Redesigning a nanobody against a DUF4783 protein

The target is a DUF4783 domain-containing protein from a Saprospiraceae bacterium.

Target sequence: MKTLLLSFVVVTSLAVDQNMESIYQAMSSGQVDQLLAQMDDQIELHVLDHQTIYDKSLVRNHLQKFFQDHKPKSCQPIHKGANKSDETSFTIAKLTTEDGEYRVFFYFKQQGDKFLIQEMRIDQD

Starting nanobody, numbered sequentially along the chain: QVQLQESGGGLVQAGGSLRLSCAASGNTFGMFMMGWYRQAPGKEREFVAAIFQKHTDMYADSVKGRFTISRDNAKNTVYLQMNSLKPEDTAVYYCASIRRMYWGQGTQVTVSS

Structure prediction before any mutation:
Amino acid sequence: MKTLLLSFVVVTSLAVDQNMESIYQAMSSGQVDQLLAQMDDQIELHVLDHQTIYDKSLVRNHLQKFFQDHKPKSCQPIHKGANKSDETSFTIAKLTTEDGEYRVFFYFKQQGDKFLIQEMRIDQD
Amino acid sequence: QVQLQESGGGLVQAGGSLRLSCAASGNTFGMFMMGWYRQAPGKEREFVAAIFQKHTDMYADSVKGRFTISRDNAKNTVYLQMNSLKPEDTAVYYCASIRRMYWGQGTQVTVSS
């Protein structure tokens, strides 16, 4: 009984960590469709000094353009905050690209087993 | 660059209240995403509260219902109202600009039994 409960808790913790890691891996490899799959329908995207995008159908092209212009190498979280009972969190990540470093803000709302990105901001570091 | 200065810390008995202030000066771009973190001796710095432009205020579960973050944009100041304080709240409290991750110097809060 205790061993199964401990194994279940560890597996659950690893699954949550791997959902977050999936987003960072998608950023580090420029996998725009993987990011879109984890975005809420009411996404807010802000890239550098461009106007904020609220229409999810426009997000693909803006992120594709960003990754074409700034080929990613790695993405690592720097800081985070969370409210587990409200199932919300944010993170600041460092995105390293071939031409520089960028700071990425993510705001998440968890629904079941998924983290849904509700806001994403990319600023020059 | 923004400069953040915390104030309002001190010694208080359990069950008491304190209000922390974080005054910003210099370039205040990004002041619309601000937060409070804290660090107890021998522990890592942990998230306490955040205020955003378009999301509801966020609180760590350990402080929700007891702490309230707010801001006064005319004064470029962010506040943390801390009520029903517990000894576990003893820490150095840091104000942060979340977008840029600039930190203040911290203010000590000590809650005695």

All structures and binding changes here are computed, not measured, and reflect how a prediction model rates each variant's interface.

What do A50Y and F52Y do together? In the nanobody's CDR2 loop, Ala50 grazes the target's Phe90, while Phe52 rests on its Phe90, Phe105 and Tyr107. The mutant scores far below the starting design. No reliable pose emerges, so crowding by the larger side chains is only a guess.

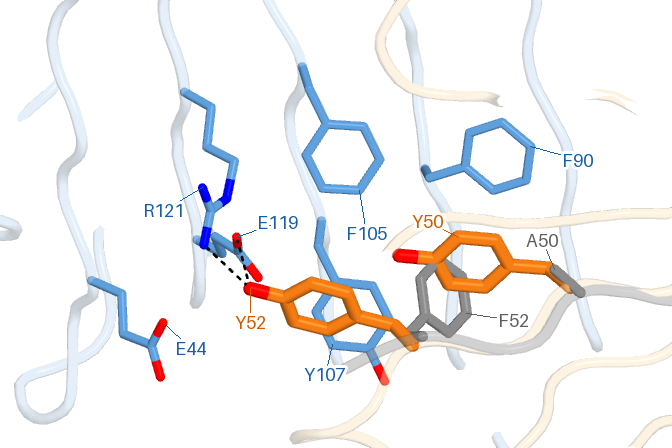
F52Y and A50Y near the target's Phe90, Phe105 and Tyr107, with old side chains gray, new ones orange and target residues blue. Throughout, dashed lines are the polar contacts of just the one model drawn; a bond that most other predictions lack is treated as absent in the text.

What if F52Y is paired with Y59G instead? CDR2's Tyr59 forms a backbone hydrogen bond to the target's Asn83. Predicted binding is much weaker. The pose shifts, Gly59 loses that bond, and Tyr52 gives up the target's Phe90 and Tyr107 while hydrogen bonding to its Glu119. The added hydroxyl may draw the ring off the aromatic patch, though glycine could also loosen the loop.

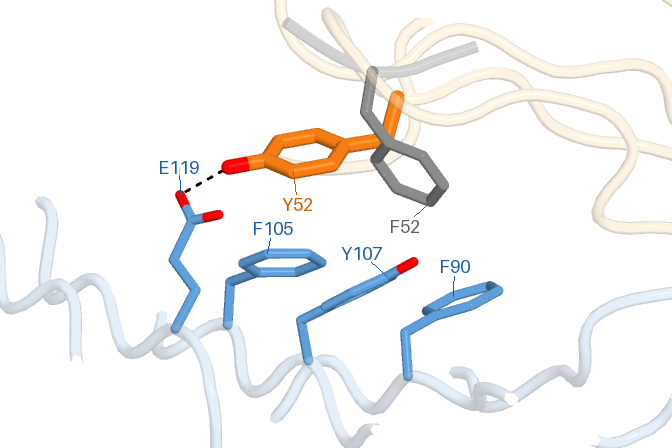
F52Y with the target's Phe90, Phe105, Tyr107 and Glu119.

How do Q53R and I98L fare? Gln53 in CDR2 has no lasting contact, and Ile98 in CDR3 lies against the target's Phe90, Ile92 and Phe105. The pair is expected to enhance affinity and becomes the best design so far. Leu98 keeps Phe90 and Ile92, and the nanobody's Ala50 settles onto Phe90, perhaps a snugger fit. Arg53 sits near the target's similarly charged Arg121, which does not explain a gain.

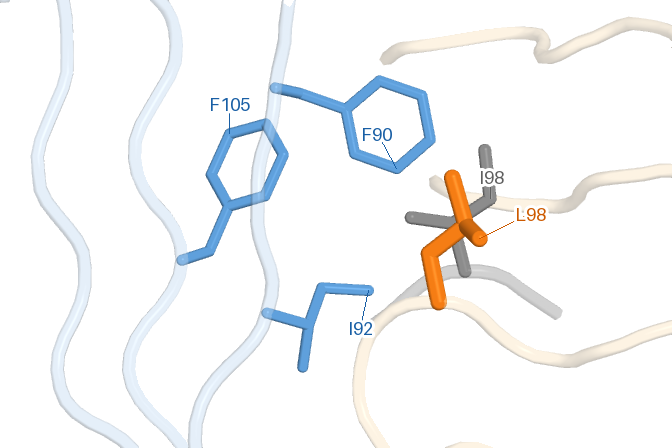
I98L beside the target's Phe90, Ile92 and Phe105.

What happens with K54Y and M58L, both in CDR2? Lys54 makes a salt bridge to the target's Glu44 and a hydrogen bond to its Tyr54. Met58 stretches across the target's Ala82, Thr88, Ser89, Phe90 and Tyr107. This mutant scores far below the best design so far. The new tyrosine loses both of lysine's bonds, and the shorter leucine touches Asn83 but misses Ser89 and Tyr107. Either loss could matter.

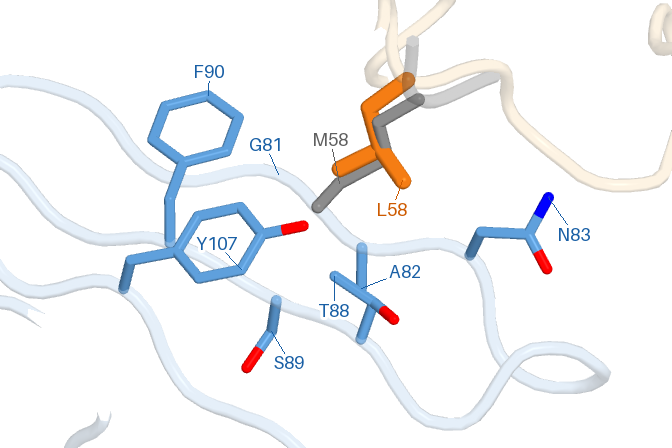
M58L among the target's Ala82, Asn83, Thr88, Ser89, Phe90 and Tyr107.

What about A50I, F52V and R53L? Ala50 and Phe52 share the target's Phe90, and Arg53 lies near its Arg121. The trio is expected to reduce affinity sharply. Ile50 still meets Phe90, but Val52 holds only Phe105 and Leu53 finds no steady partner. The nanobody's Lys54 also loses its salt bridge, suggesting that the reshaped loop sits less well.

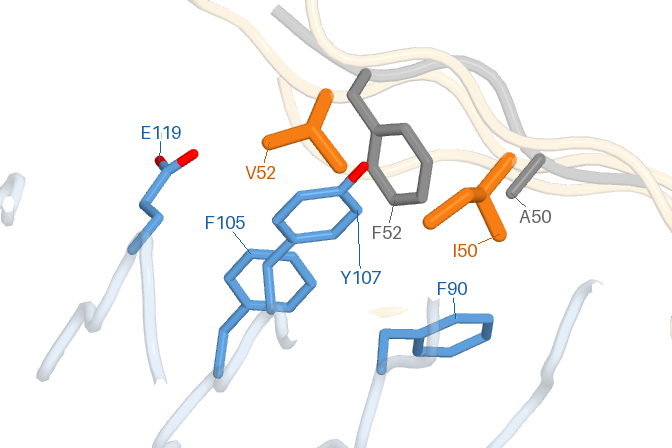
F52V and A50I facing the target's Phe90, Phe105 and Tyr107.

Do Y59L and R99Q change anything? Tyr59 has its backbone bond to the target's Asn83, and Arg99 in CDR3 forms a salt bridge with the target's Asp123. The mutant scores about level with the best design so far and is not kept. Leu59 preserves the backbone bond, and Gln99 hydrogen bonds to Asp123, so neither the ring nor the charge appears essential.

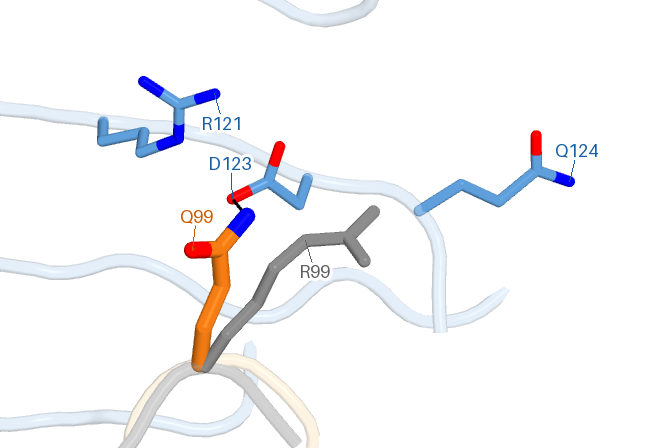
R99Q near the target's Arg121, Asp123 and Gln124.

Where do A50V, F52Y and L98A lead? All three original residues touch the target's Phe90, with Leu98 also on its Ile92. The mutant is predicted to bind much more weakly. It cannot be placed with confidence, so there are no contacts to explain the drop.

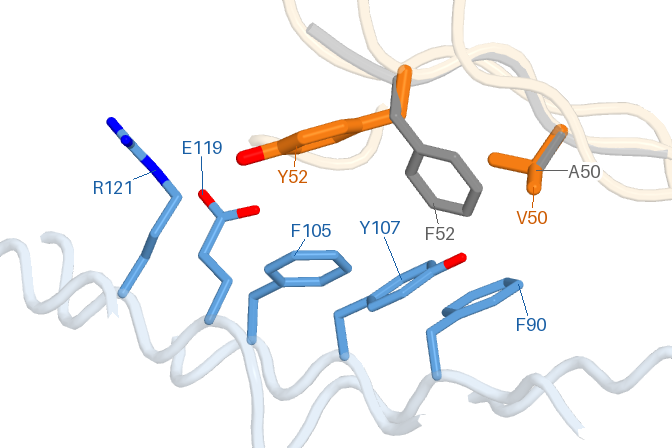
F52Y and A50V near the target's Phe90, Phe105 and Tyr107, with the mutant laid onto the earlier design's pose.

How does the interface respond to F52W and M58I? Phe52 and Met58 both lie on the target's Phe90 and Tyr107. Expected affinity falls steeply. Trp52 leaves Phe90 and hydrogen bonds to the target's Glu119, while the nanobody's His55 loses its own bond to that residue. Ile58 misses the target's Ser89 and Tyr107. A new salt bridge from the nanobody's Arg53 to the target's Glu44 apparently cannot compensate.

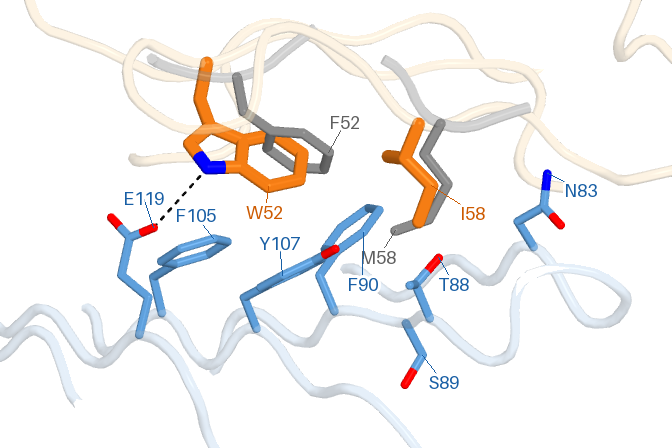
M58I and F52W with the target's Ser89, Phe90, Phe105, Tyr107 and Glu119.

And F52I with K54T? Phe52 covers the target's aromatic patch, and Lys54 bonds to the target's Glu44 and Tyr54. The result scores far below the best design so far. Ile52 retains the same aromatic partners, whereas the short, neutral Thr54 has no steady contact. That points toward the missing lysine, although isoleucine may also fit less well than a flat ring.

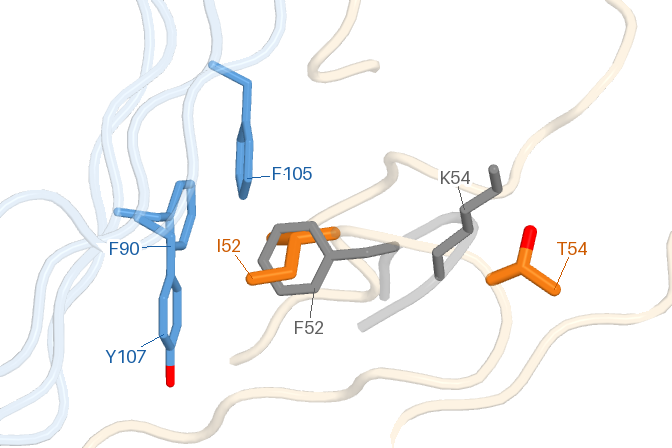
F52I and K54T with the target's Phe90, Phe105 and Tyr107, the old nanobody laid onto the new pose.

What comes of R99M and R100D in CDR3? These arginines form salt bridges with the target's Asp123 and Asp125, respectively. The mutant is predicted to bind more tightly, and both substitutions are carried forward. Met99 lies against the target's Ile92, Arg103, Phe105, Arg121 and Asp123, with a backbone hydrogen bond to Arg103. Asp100 makes a backbone bond to the target's His79. Broad packing by methionine, and less positive charge near the target's arginines, may outweigh the lost bridges.

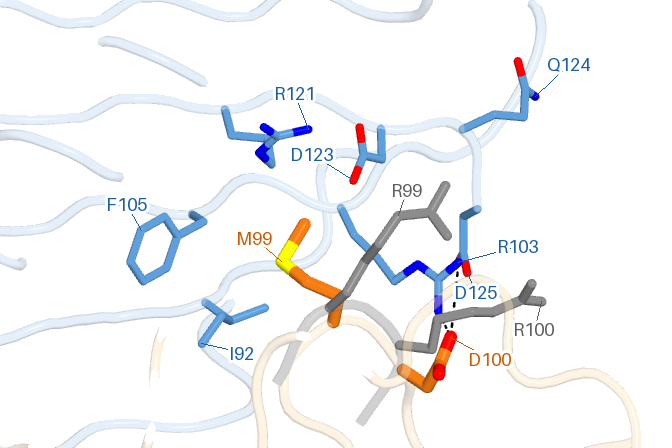
R99M and R100D among the target's Ile92, Arg103, Phe105, Arg121, Asp123 and Asp125.

What is the effect of T56I with M58I? Thr56 in CDR2 has no stable partner, while Met58 spans the target from Ala82 to Tyr107. A large reduction in affinity is expected. Ile56 picks up Tyr107, but the nanobody's His55 loses it, and Ile58 lets go of Thr88, Ser89 and Tyr107. A branched side chain seems unable to match methionine's reach.

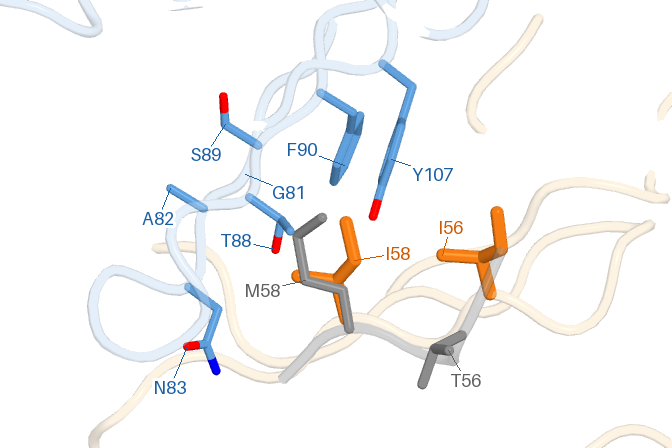
M58I and T56I by the target's Ala82, Thr88, Ser89, Phe90 and Tyr107.

How do F52M and H55V compare? Beside Phe52 on the aromatic patch, CDR2's His55 touches the target's Tyr107 and hydrogen bonds to its Glu119. Predicted binding is far weaker. Met52 keeps phenylalanine's partners, but Val55 cannot form the hydrogen bond and touches only Tyr107. That loss is a plausible cause, though the nanobody's Met99 also sheds some packing.

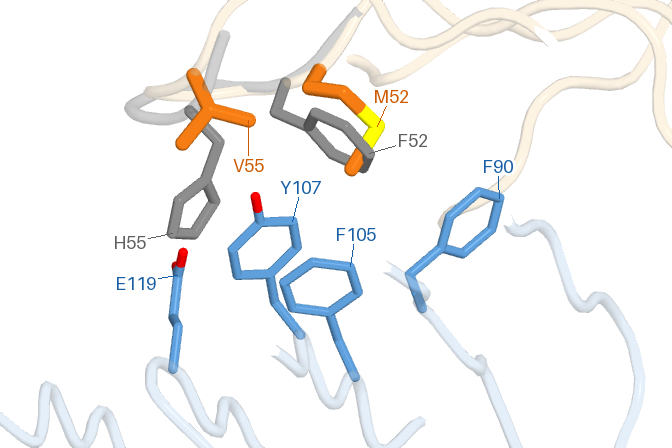
F52M and H55V with the target's Phe90, Phe105, Tyr107 and Glu119.

What do Y59R and S97N bring? Tyr59 bonds through its backbone to the target's Asn83, and Ser97 in CDR3 only brushes the target's His79. Expected affinity is essentially unchanged, and the best design so far stays. Arg59 and Asn97 repeat the old contacts, which fits the idea that position 59 works mainly through its backbone.

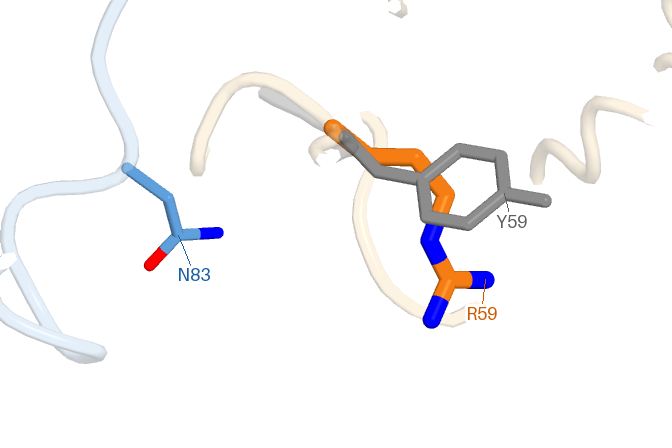
Y59R next to the target's Asn83.

What follows from F52A and L98V? Phe52 sits on the aromatic patch, and Leu98 now touches the target's His79 and Phe90. This mutant scores far below the best design so far. Ala52 has no lasting contact, Val98 touches only the target's Ile92, and the pose shifts, breaking hydrogen bonds to the target's Lys80 and Asn83. Shrinking both side chains probably leaves the hydrophobic center underfilled.

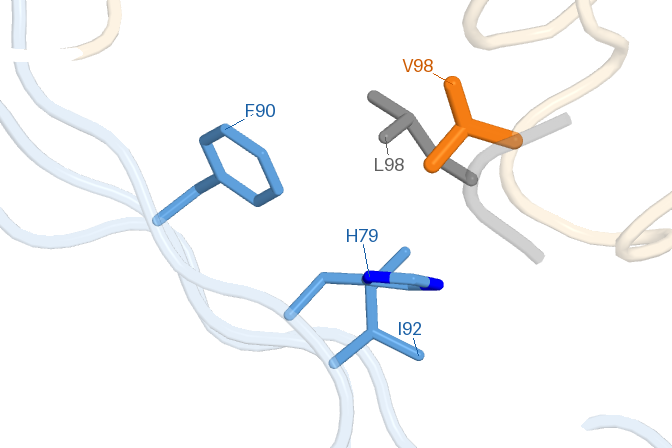
L98V near the target's His79, Phe90 and Ile92.

How do T28L, M31D and M101D play out? Thr28 and Met31 in CDR1 make no steady contact, and Met101 in CDR3 rests on the target's Ile78. Together they are expected to enhance affinity, and all three are kept. Asp101 stays on Ile78 and adds a hydrogen bond to the target's His79. That bond is the most visible explanation, but Leu28 and Asp31, still without partners, could act indirectly.

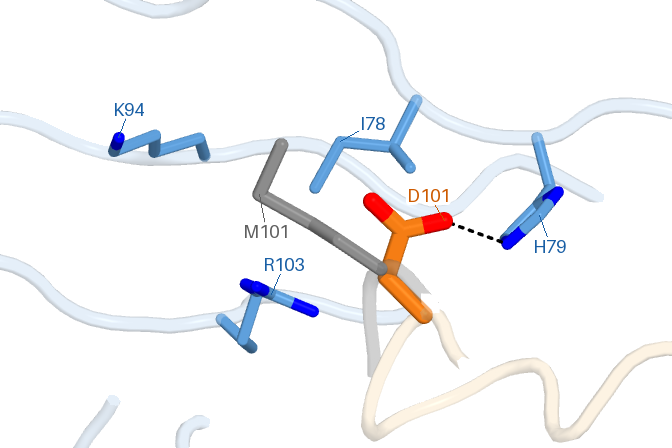
M101D with the target's Ile78, His79, Lys94 and Arg103.

What about F52W alongside S97I? Phe52 contacts the target's Phe90, Phe105 and Tyr107, and Ser97 skims its His79. The mutant is predicted to bind much more weakly and is set aside. Trp52 again leaves Phe90 and bonds to the target's Glu119, while Ile97 has no steady partner. The nanobody's Ala50 loses its packing and Lys54 its salt bridge, so the larger ring may be displacing CDR2.

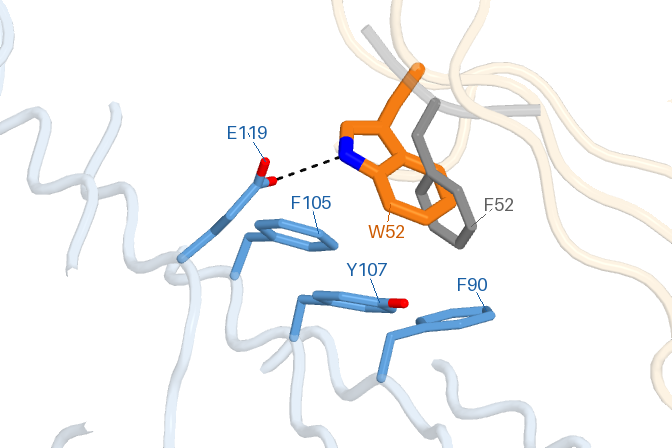
F52W against the target's Phe90, Phe105, Tyr107 and Glu119.

The best design overall carries T28L, M31D, Q53R, I98L, R99M, R100D and M101D. It scores far above the starting nanobody, with a confidently predicted interface.

Final sequence: QVQLQESGGGLVQAGGSLRLSCAASGNLFGDFMMGWYRQAPGKEREFVAAIFRKHTDMYADSVKGRFTISRDNAKNTVYLQMNSLKPEDTAVYYCASLMDDYWGQGTQVTVSS

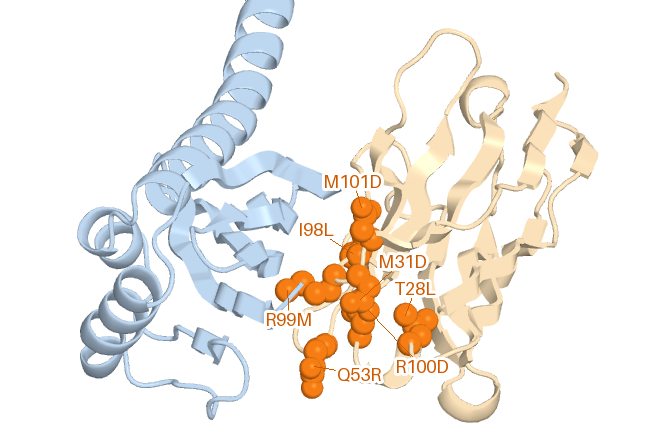
The final complex, with the target pale blue, the nanobody pale orange and side chains that differ from the start as orange spheres.

The predictions favor close hydrophobic packing on the target's Phe90, Ile92, Phe105 and Tyr107. The nanobody supplies it with a small Ala50, the plain ring of Phe52, Leu98, and long, flexible methionines at 58 and 99. Around this center, they favor Lys54 for the target's Glu44, His55 for its Glu119, and Asp101 for its His79, with Asp100 bonding through its backbone to the target's Arg103 in the final model. The framework contributes too: Tyr37, Phe47, Asp61, Lys64 and Trp103 line the target's stretch from His79 to Phe90, though none is varied here.

Position 59 tolerates leucine or arginine, which keep its backbone bond, and the salt bridges at 99 and 100 appear dispensable. The predictions argue against enlarging Ala50, replacing Phe52, branching at 58, shrinking Leu98, or removing the polar groups at 54 and 55. Because every mutant combines substitutions, these preferences are inferences from patterns rather than isolated effects.